Substitutions in a nanobody against a Phenylobacterium cupin domain-containing protein

Our target was a cupin domain-containing protein from Phenylobacterium, possibly a single domain of it: MRISLGTSAIAAGLALAPAALAQAPLIHQVLPNDPQMALTMATVDLPPAGAGPVTTAGQAGHRHPAAVYAYVAKGAVLSRLGDEPERRYGAGEAWSETPLQPHYIVNASKTEPARLVVVLISKADTKTLTEALPKVKELAK

Our starting binder was this nanobody, numbered sequentially like the target: QLQLVESGGGLVQAGGSMRLSCAASRNIIFNPMGWHRQAPGKQRELVAKIKDGKPTYADSVKGRFTISRDNTKNTVYLQMNSLKVEDTAVYYCAAMGFLLPTKYWGQGTQVTVSS

Computed backbone of the complex, before any changes:
């Protein structure tokens, strides 16, 4: 008497992609000693540049209606504030931004991710912490 | 880490209504939020987004769909009225990073509109 065991396709366990590291506040609170101001803290993950640029030239910019304090927790980034020279920041290094200062940033590595810890100090009633810089108009053609 | 979980999908008759919910695992007070959909064989398309309290909609859903958010519950909603068979798709919740414009997706919920 022969028992045939059919090969069931092993259900490949659903390979859950890691939850994407989303930039959402880790801390957001009105400052205890100044109720008109708020602190927001978050991490920012920058994927490796890959085939993309390792230069801030030509990148879309942003600005914050907040004082910004940024610390590199992992990897390295290239950062440019307004027309100041582009600077490289590696793990353990930091910079600050004044409110509404244009900022441009890319991962400095084609192969390694970077992670920032960012603290923003803004008015307590601020609804938007990041403004895209206006696109160059194409109307003059 | 921010996780987005959609719910409220299912089967509904044409002309009917349905409300989708997207629960976020973290505070989304500053994140632009949106809904996209993907019908079989089609590219994923924007349905609605909300940024700074201001909603915007794809032309195909204006007047029928309403996006809203409740930041005290870290939840975004899509109210869908006057549903059409053409609205059949997987609906995805999306969040935009509030410091850099990286988009983050939920796993989707199926909406099927029968005639």

Every structure and binding outcome here came from computed models of the complex, not from measurement.

The first candidate carried the binder substitutions F30V and L99D, and it came out far behind the starting design, our initial reference, in the prediction. In CDR1, F30 had rested against target H28, T40, K127 and L129. In CDR3, L99 had sat among target V44, V118 and L120. The candidate could not be placed reliably, plausibly because a charged aspartate suited that hydrophobic patch poorly, although the lost ring may also have mattered.

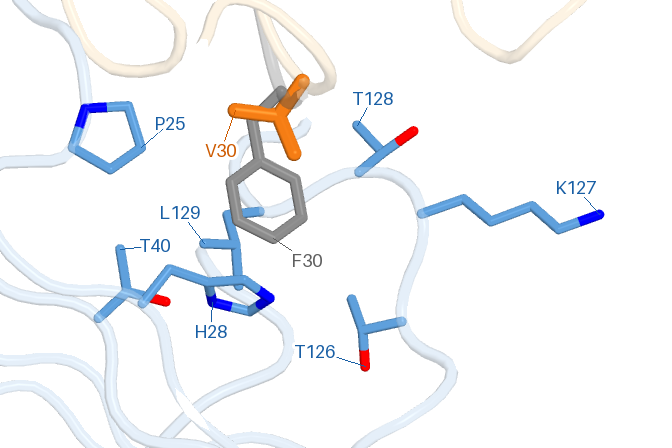
F30V overlaid on the reference pose near target H28, T40 and L129, with the old side chain gray, the new one orange and target residues blue. Here and below, any dashes link polar atoms that lie close in one sampled model; the text goes by what most predictions agree on, which may be fewer bonds.

Next came F30Y with Y104T, a large predicted gain. Y30 kept the phenylalanine's neighbors. Binder Y104 had lain across target A20, L21 and A22, whereas T104 hydrogen-bonded to the backbone of A22. Nearby, binder T102 gained contact with target A20 and hydrogen bonds to Q23 and the L21 backbone, while binder L100 lost target L46. The smaller threonine may have let CDR3 settle against this target loop, though neither substitution was tested alone. Both were carried into the new reference.

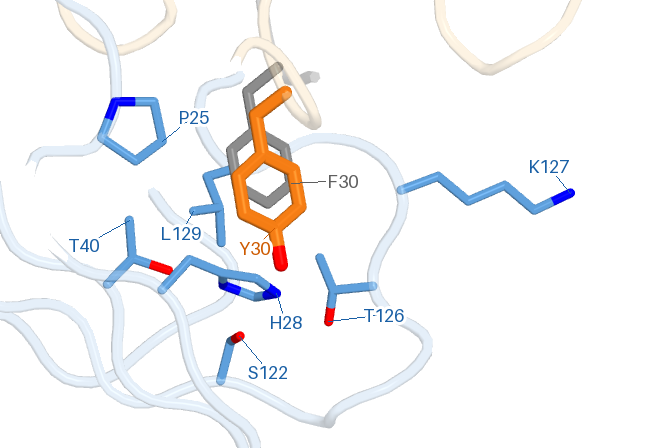
F30Y among target H28, T40, K127 and L129.

Combining I29Y, N31L, G97M and K103V was computed to be strongly unfavorable. Binder I29 had touched target H28, and binder N31 had hydrogen-bonded to the backbone of target Q23, which a leucine side chain cannot do. Binder G97 and K103 had only grazed the target loop around A22. No trustworthy arrangement emerged, so crowding where the glycine had been was just one possible cause.

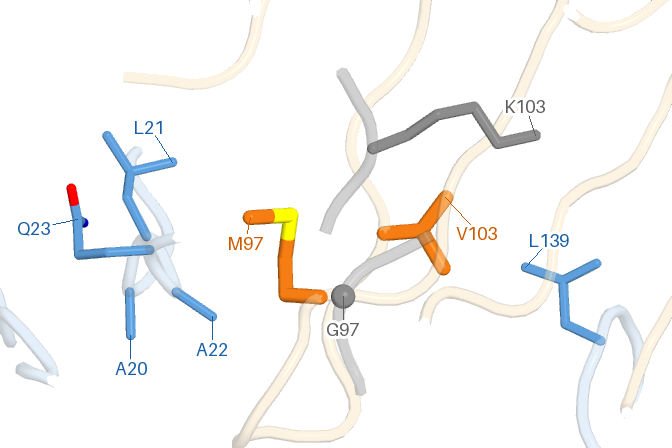
G97M and K103V beside target A20, L21, A22 and Q23.

With R26G, Y30S, M96T and T102L, the prediction was essentially unchanged, and the reference stayed. Binder position 26 let go of target L26, S30 touched only target P25, and L102 traded the threonine's hydrogen bonds for packing against target L21. Binder position 96 remained peripheral. New hydrogen bonds from binder Q1 to the backbone of target Q23 and T43 may have offset the losses.

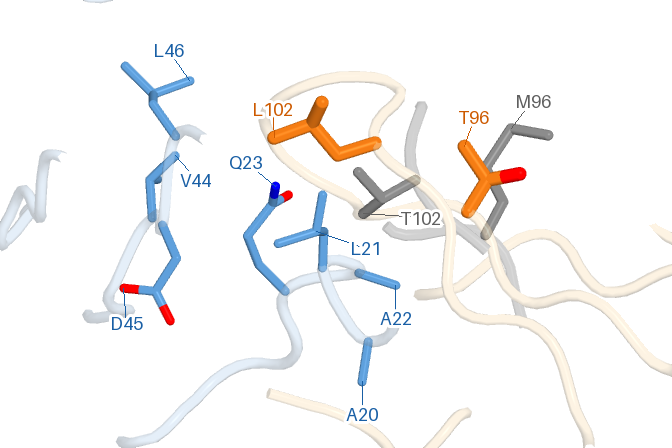
T102L and M96T near target L21, A22, Q23 and V44.

The candidate with Y30H, N31D, T102R and T104V underperformed badly in silico. In the reference, binder N31, T102 and T104 had all hydrogen-bonded to the target stretch from L21 to Q23. Introducing charges and removing the threonine hydroxyls could have disrupted that network, but the model was too uncertain to show it.

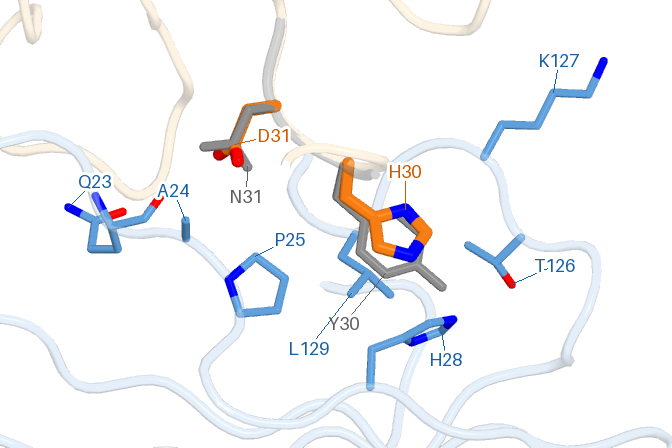
Y30H and N31D overlaid on the reference pose near target Q23, A24, H28 and K127.

Pairing G97S with F98I gave a large predicted loss. Binder F98 had nestled among target Q23, A24, P25, T40, A42 and L129, with its backbone hydrogen-bonded to Q23 and T130. The candidate found no convincing position. Losing a flexible glycine next to a newly beta-branched residue may have made that loop shape harder to adopt.

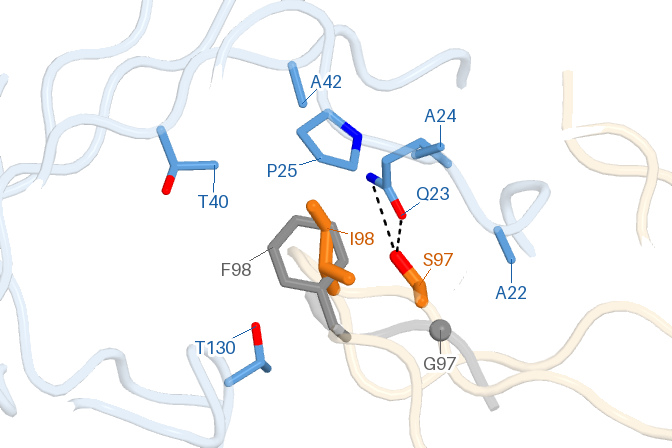
F98I and G97S near target Q23, P25, T40 and T130.

L100H together with T102I was expected to make a weaker binder. H100 kept the backbone hydrogen bond to target Q23 but leaned on target L46 instead of V44. I102 touched target A20 and L21 without the threonine's hydrogen bonds. Since those bonds had been lost earlier at no net cost, the more polar residue at position 100 seemed the likelier cause.

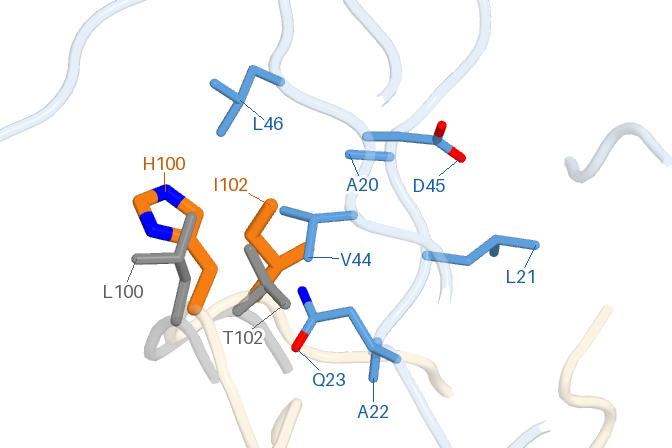
T102I and L100H near target L21, Q23, V44 and L46.

We then had N31V, D52G, F98M and T102L, which came out ahead in the prediction. M98 retained much of the phenylalanine's packing and added a hydrogen bond between its backbone and that of target Q23. V31 and L102 gave up hydrogen bonds and rested against target A24 and L21, respectively. In CDR2, G52 lost the aspartate's hydrogen bond to target T128, but binder Y30 and K51 now touched that residue, and Y30 also exchanged target T40 for T126. A flexible methionine may have let the backbones pair more closely, though the credit could not be divided. All four substitutions entered the reference.

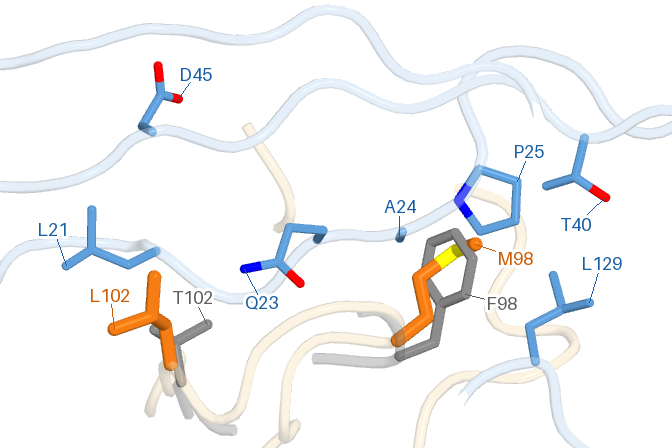
F98M and T102L near target L21, Q23, P25 and T40.

Against this updated reference, R26Y, I29V, L102I and K103I were computed to be highly unfavorable. Binder R26 had contacted target A24 and L26, and binder I29 had met target H28. Binder L102 and K103 had both engaged target L21, the latter through a hydrogen bond between backbones. Adjacent isoleucines might have distorted that pairing, but without a dependable model the cause stayed open.

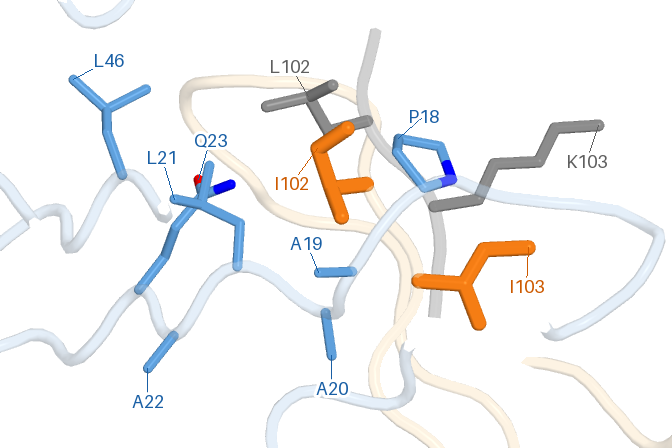
L102I and K103I beside target A20, L21 and A22.

R26F, M98V, L100Q and L102V together produced a steep predicted loss. Binder L100 had been tucked against target V44, H62 and I105, while binder M98 had reached from target Q23 to T40. The new contacts could not be established. Presumably glutamine was too polar for that largely hydrophobic site, or the valines were too short.

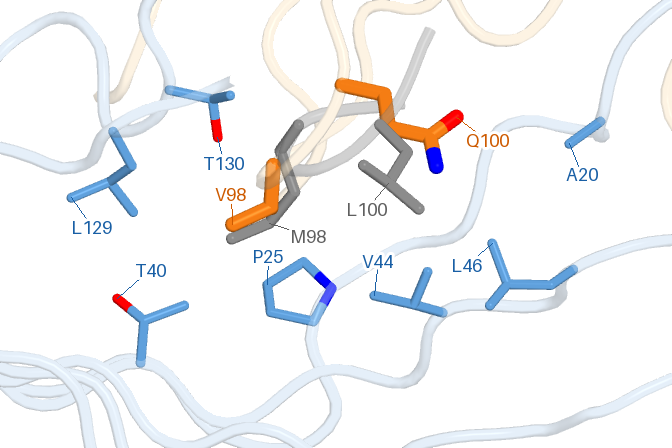
M98V and L100Q near target P25, T40, V44 and L46.

A nanobody bearing R26L, Y30S, L100N and K103W was expected to be a much weaker binder. It lacked the ring that had met target H28 and T126 through L129, and it had no well-defined placement. Because Y30S had been tolerated in another combination, suspicion fell more on the polar asparagine near target V44 and I105, or the bulky tryptophan beside the target loop.

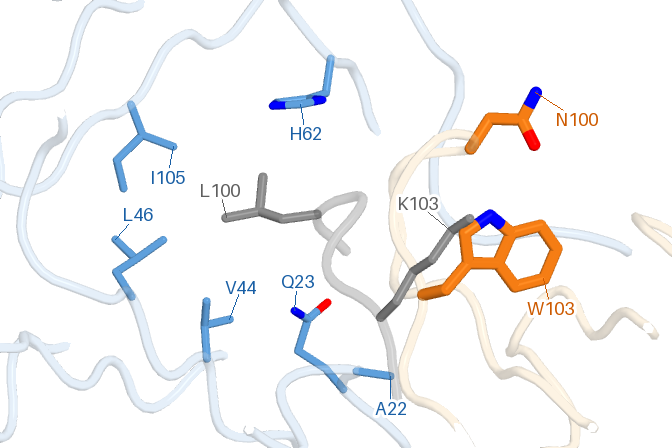
L100N and K103W overlaid on the reference pose near target Q23, V44, H62 and I105.

Changing CDR3 through L99F, L100N, P101N and K103M left the candidate far behind in the prediction. Binder P101 had made no consistent contact, but the two leucines had covered target V44, H62, I105, V118 and L120. The complex could not be modelled with confidence. Enlarging one leucine and making the other polar probably spoiled the fit, and removing the proline may have loosened the loop.

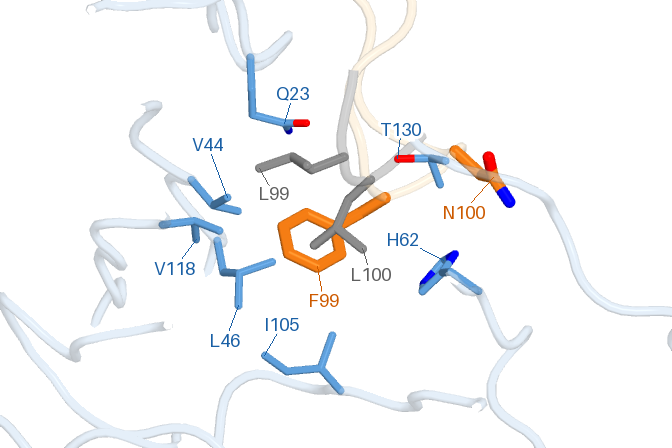
L99F and L100N overlaid on the reference pose near target V44, H62, I105 and V118.

Y30L with M98I ran about level with the reference in silico and was not kept. L30 held on to just target K127 and L129. I98 preserved the backbone hydrogen bonds to target Q23 and T130 while packing against Q23, P25 and L129, and the backbone of binder L99 gained a bond to target T130. Isoleucine could therefore fit here, suggesting that its earlier failure had involved G97S or the different surrounding sequence.

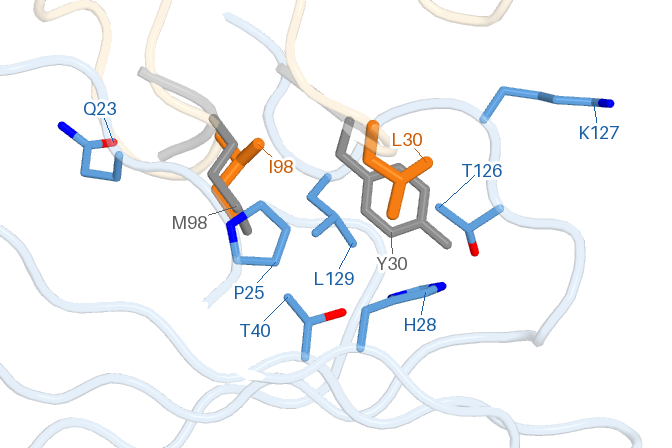
M98I and Y30L near target Q23, P25, K127 and L129.

The set R26Q, Y30F, V31A and L100I brought a large predicted loss. F30 kept the tyrosine's contacts, but Q26 lost target L26, A31 lost target A24, and I100 kept target V44 while losing H62 and I105. Binder I29 also left target H28, and the backbone pairing between binder M98 and target Q23 disappeared. Fairly conservative substitutions had apparently added up to a looser interface.

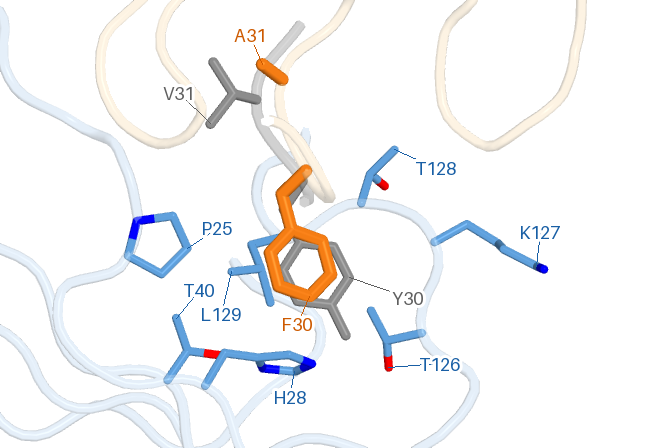
Y30F and V31A near target P25, H28, K127 and L129.

Y30F and T104Y, which restored two starting residues, underperformed by a wide margin in silico. F30 retained all the tyrosine's partners and added target T40. T104 had touched target A20 and hydrogen-bonded to the backbone of L21 and A22, whereas Y104 merely lay against A22. Those missing bonds pointed to position 104, although a contribution from Y30F could not be excluded.

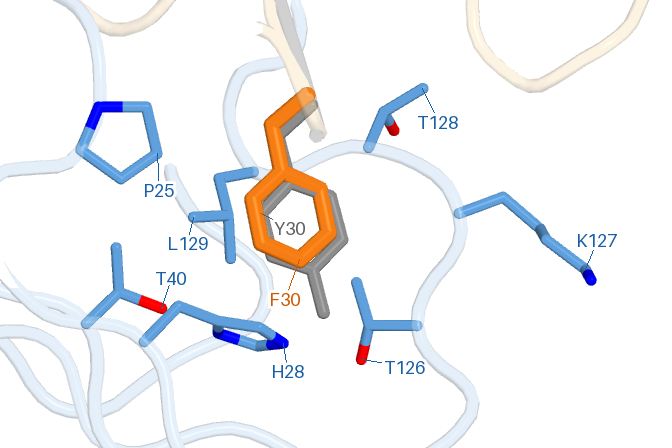
Y30F among target H28, T40 and T126 through L129.

For R26E, V31T, K103T and T104S, the computed effect was strongly unfavorable. Serine could in principle have kept the hydrogen bonds to target L21 and A22, but no credible complex was available to check. The candidate also shed positive charge and made the residue at binder position 31, beside target A24, more polar. The old contacts singled out no cause.

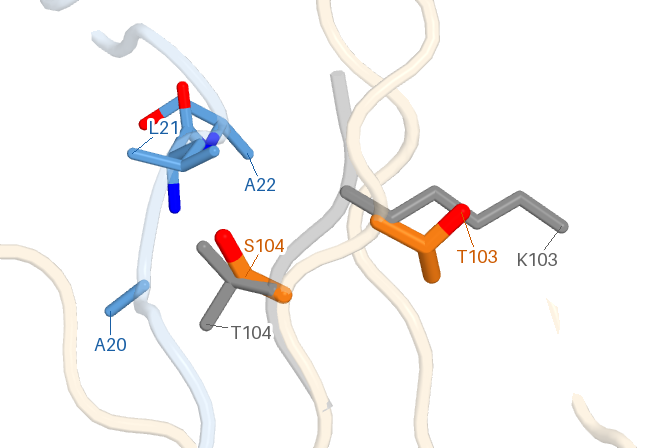
T104S and K103T overlaid on the reference pose beside target A20, L21 and A22.

The combination of Y30V, L100D, K103R and T104Q fell far behind in the prediction. It put a charge where leucine had met target V44 and I105, lengthened the side chain that had bonded to target L21 and A22, and removed the ring beside target H28. Any of these might have explained why it adopted no clear binding position.

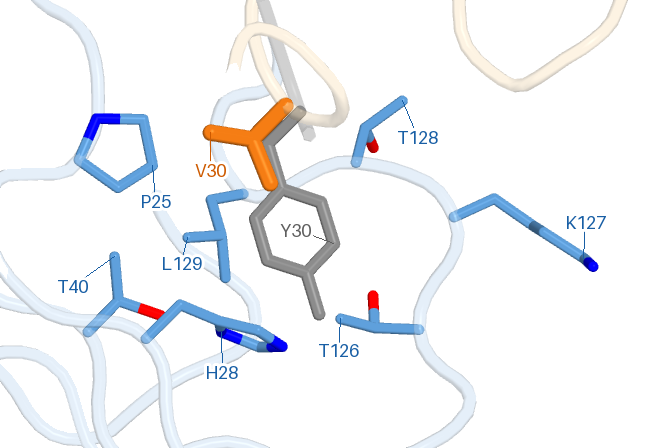
Y30V overlaid on the reference pose near target H28, K127 and L129.

I29P paired with T104V was expected to bind much more weakly. Valine resembles threonine in shape but lacks the hydroxyl for bonding to the backbone of target L21 and A22. Proline, replacing the isoleucine beside target H28, could also have bent CDR1. With the placement unresolved, both explanations remained possible.

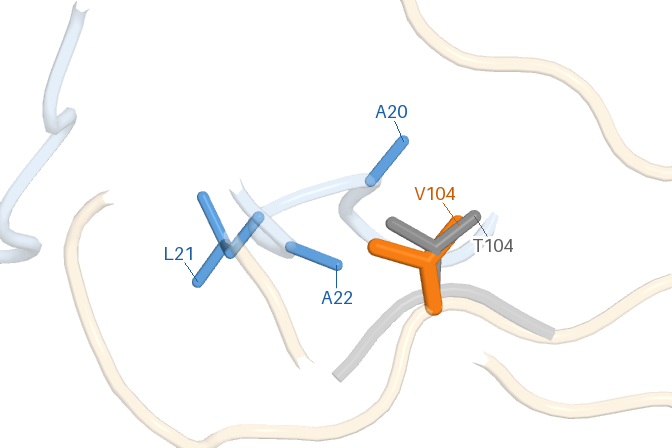
T104V overlaid on the reference pose beside target A20, L21 and A22.

The best design overall thus carried F30Y, N31V, D52G, F98M, T102L and Y104T. It came out far ahead of the starting nanobody in the prediction, with a confidently modelled interface.

Its sequence was: QLQLVESGGGLVQAGGSMRLSCAASRNIIYVPMGWHRQAPGKQRELVAKIKGGKPTYADSVKGRFTISRDNTKNTVYLQMNSLKVEDTAVYYCAAMGMLLPLKTWGQGTQVTVSS

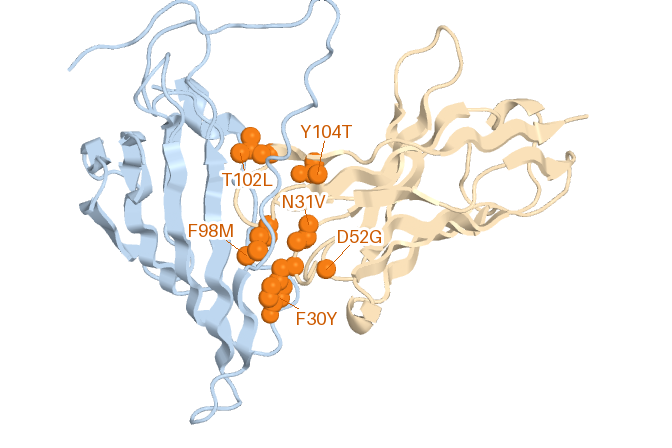
The whole final complex, with the target pale blue, the binder pale orange and side chains that differ from the start as orange spheres.

So what did this target want from a binder? The predictions favored a CDR3 that followed the target loop from A20 to P25, hydrogen-bonding through the backbone at binder positions 98, 99, 100 and 103 and through a small hydroxyl-bearing residue, threonine, at 104. They favored leucines at binder positions 99 and 100 over the hydrophobic surface of target V44, I105, V118 and L120. Binder position 98 suited a hydrophobic side chain, with methionine in the best design and isoleucine tolerated in one setting. Position 102 accepted threonine or leucine. In CDR1, the best design placed V31 against target A24 and Y30 against target H28 and T126 through L129, although the ring was not indispensable.

The predictions disfavored candidates with polar or charged residues in place of the two central leucines, or even differently shaped hydrophobic ones, as well as those that replaced binder G97 or T104. Because every candidate changed several residues at once, these preferences were inferences from combinations.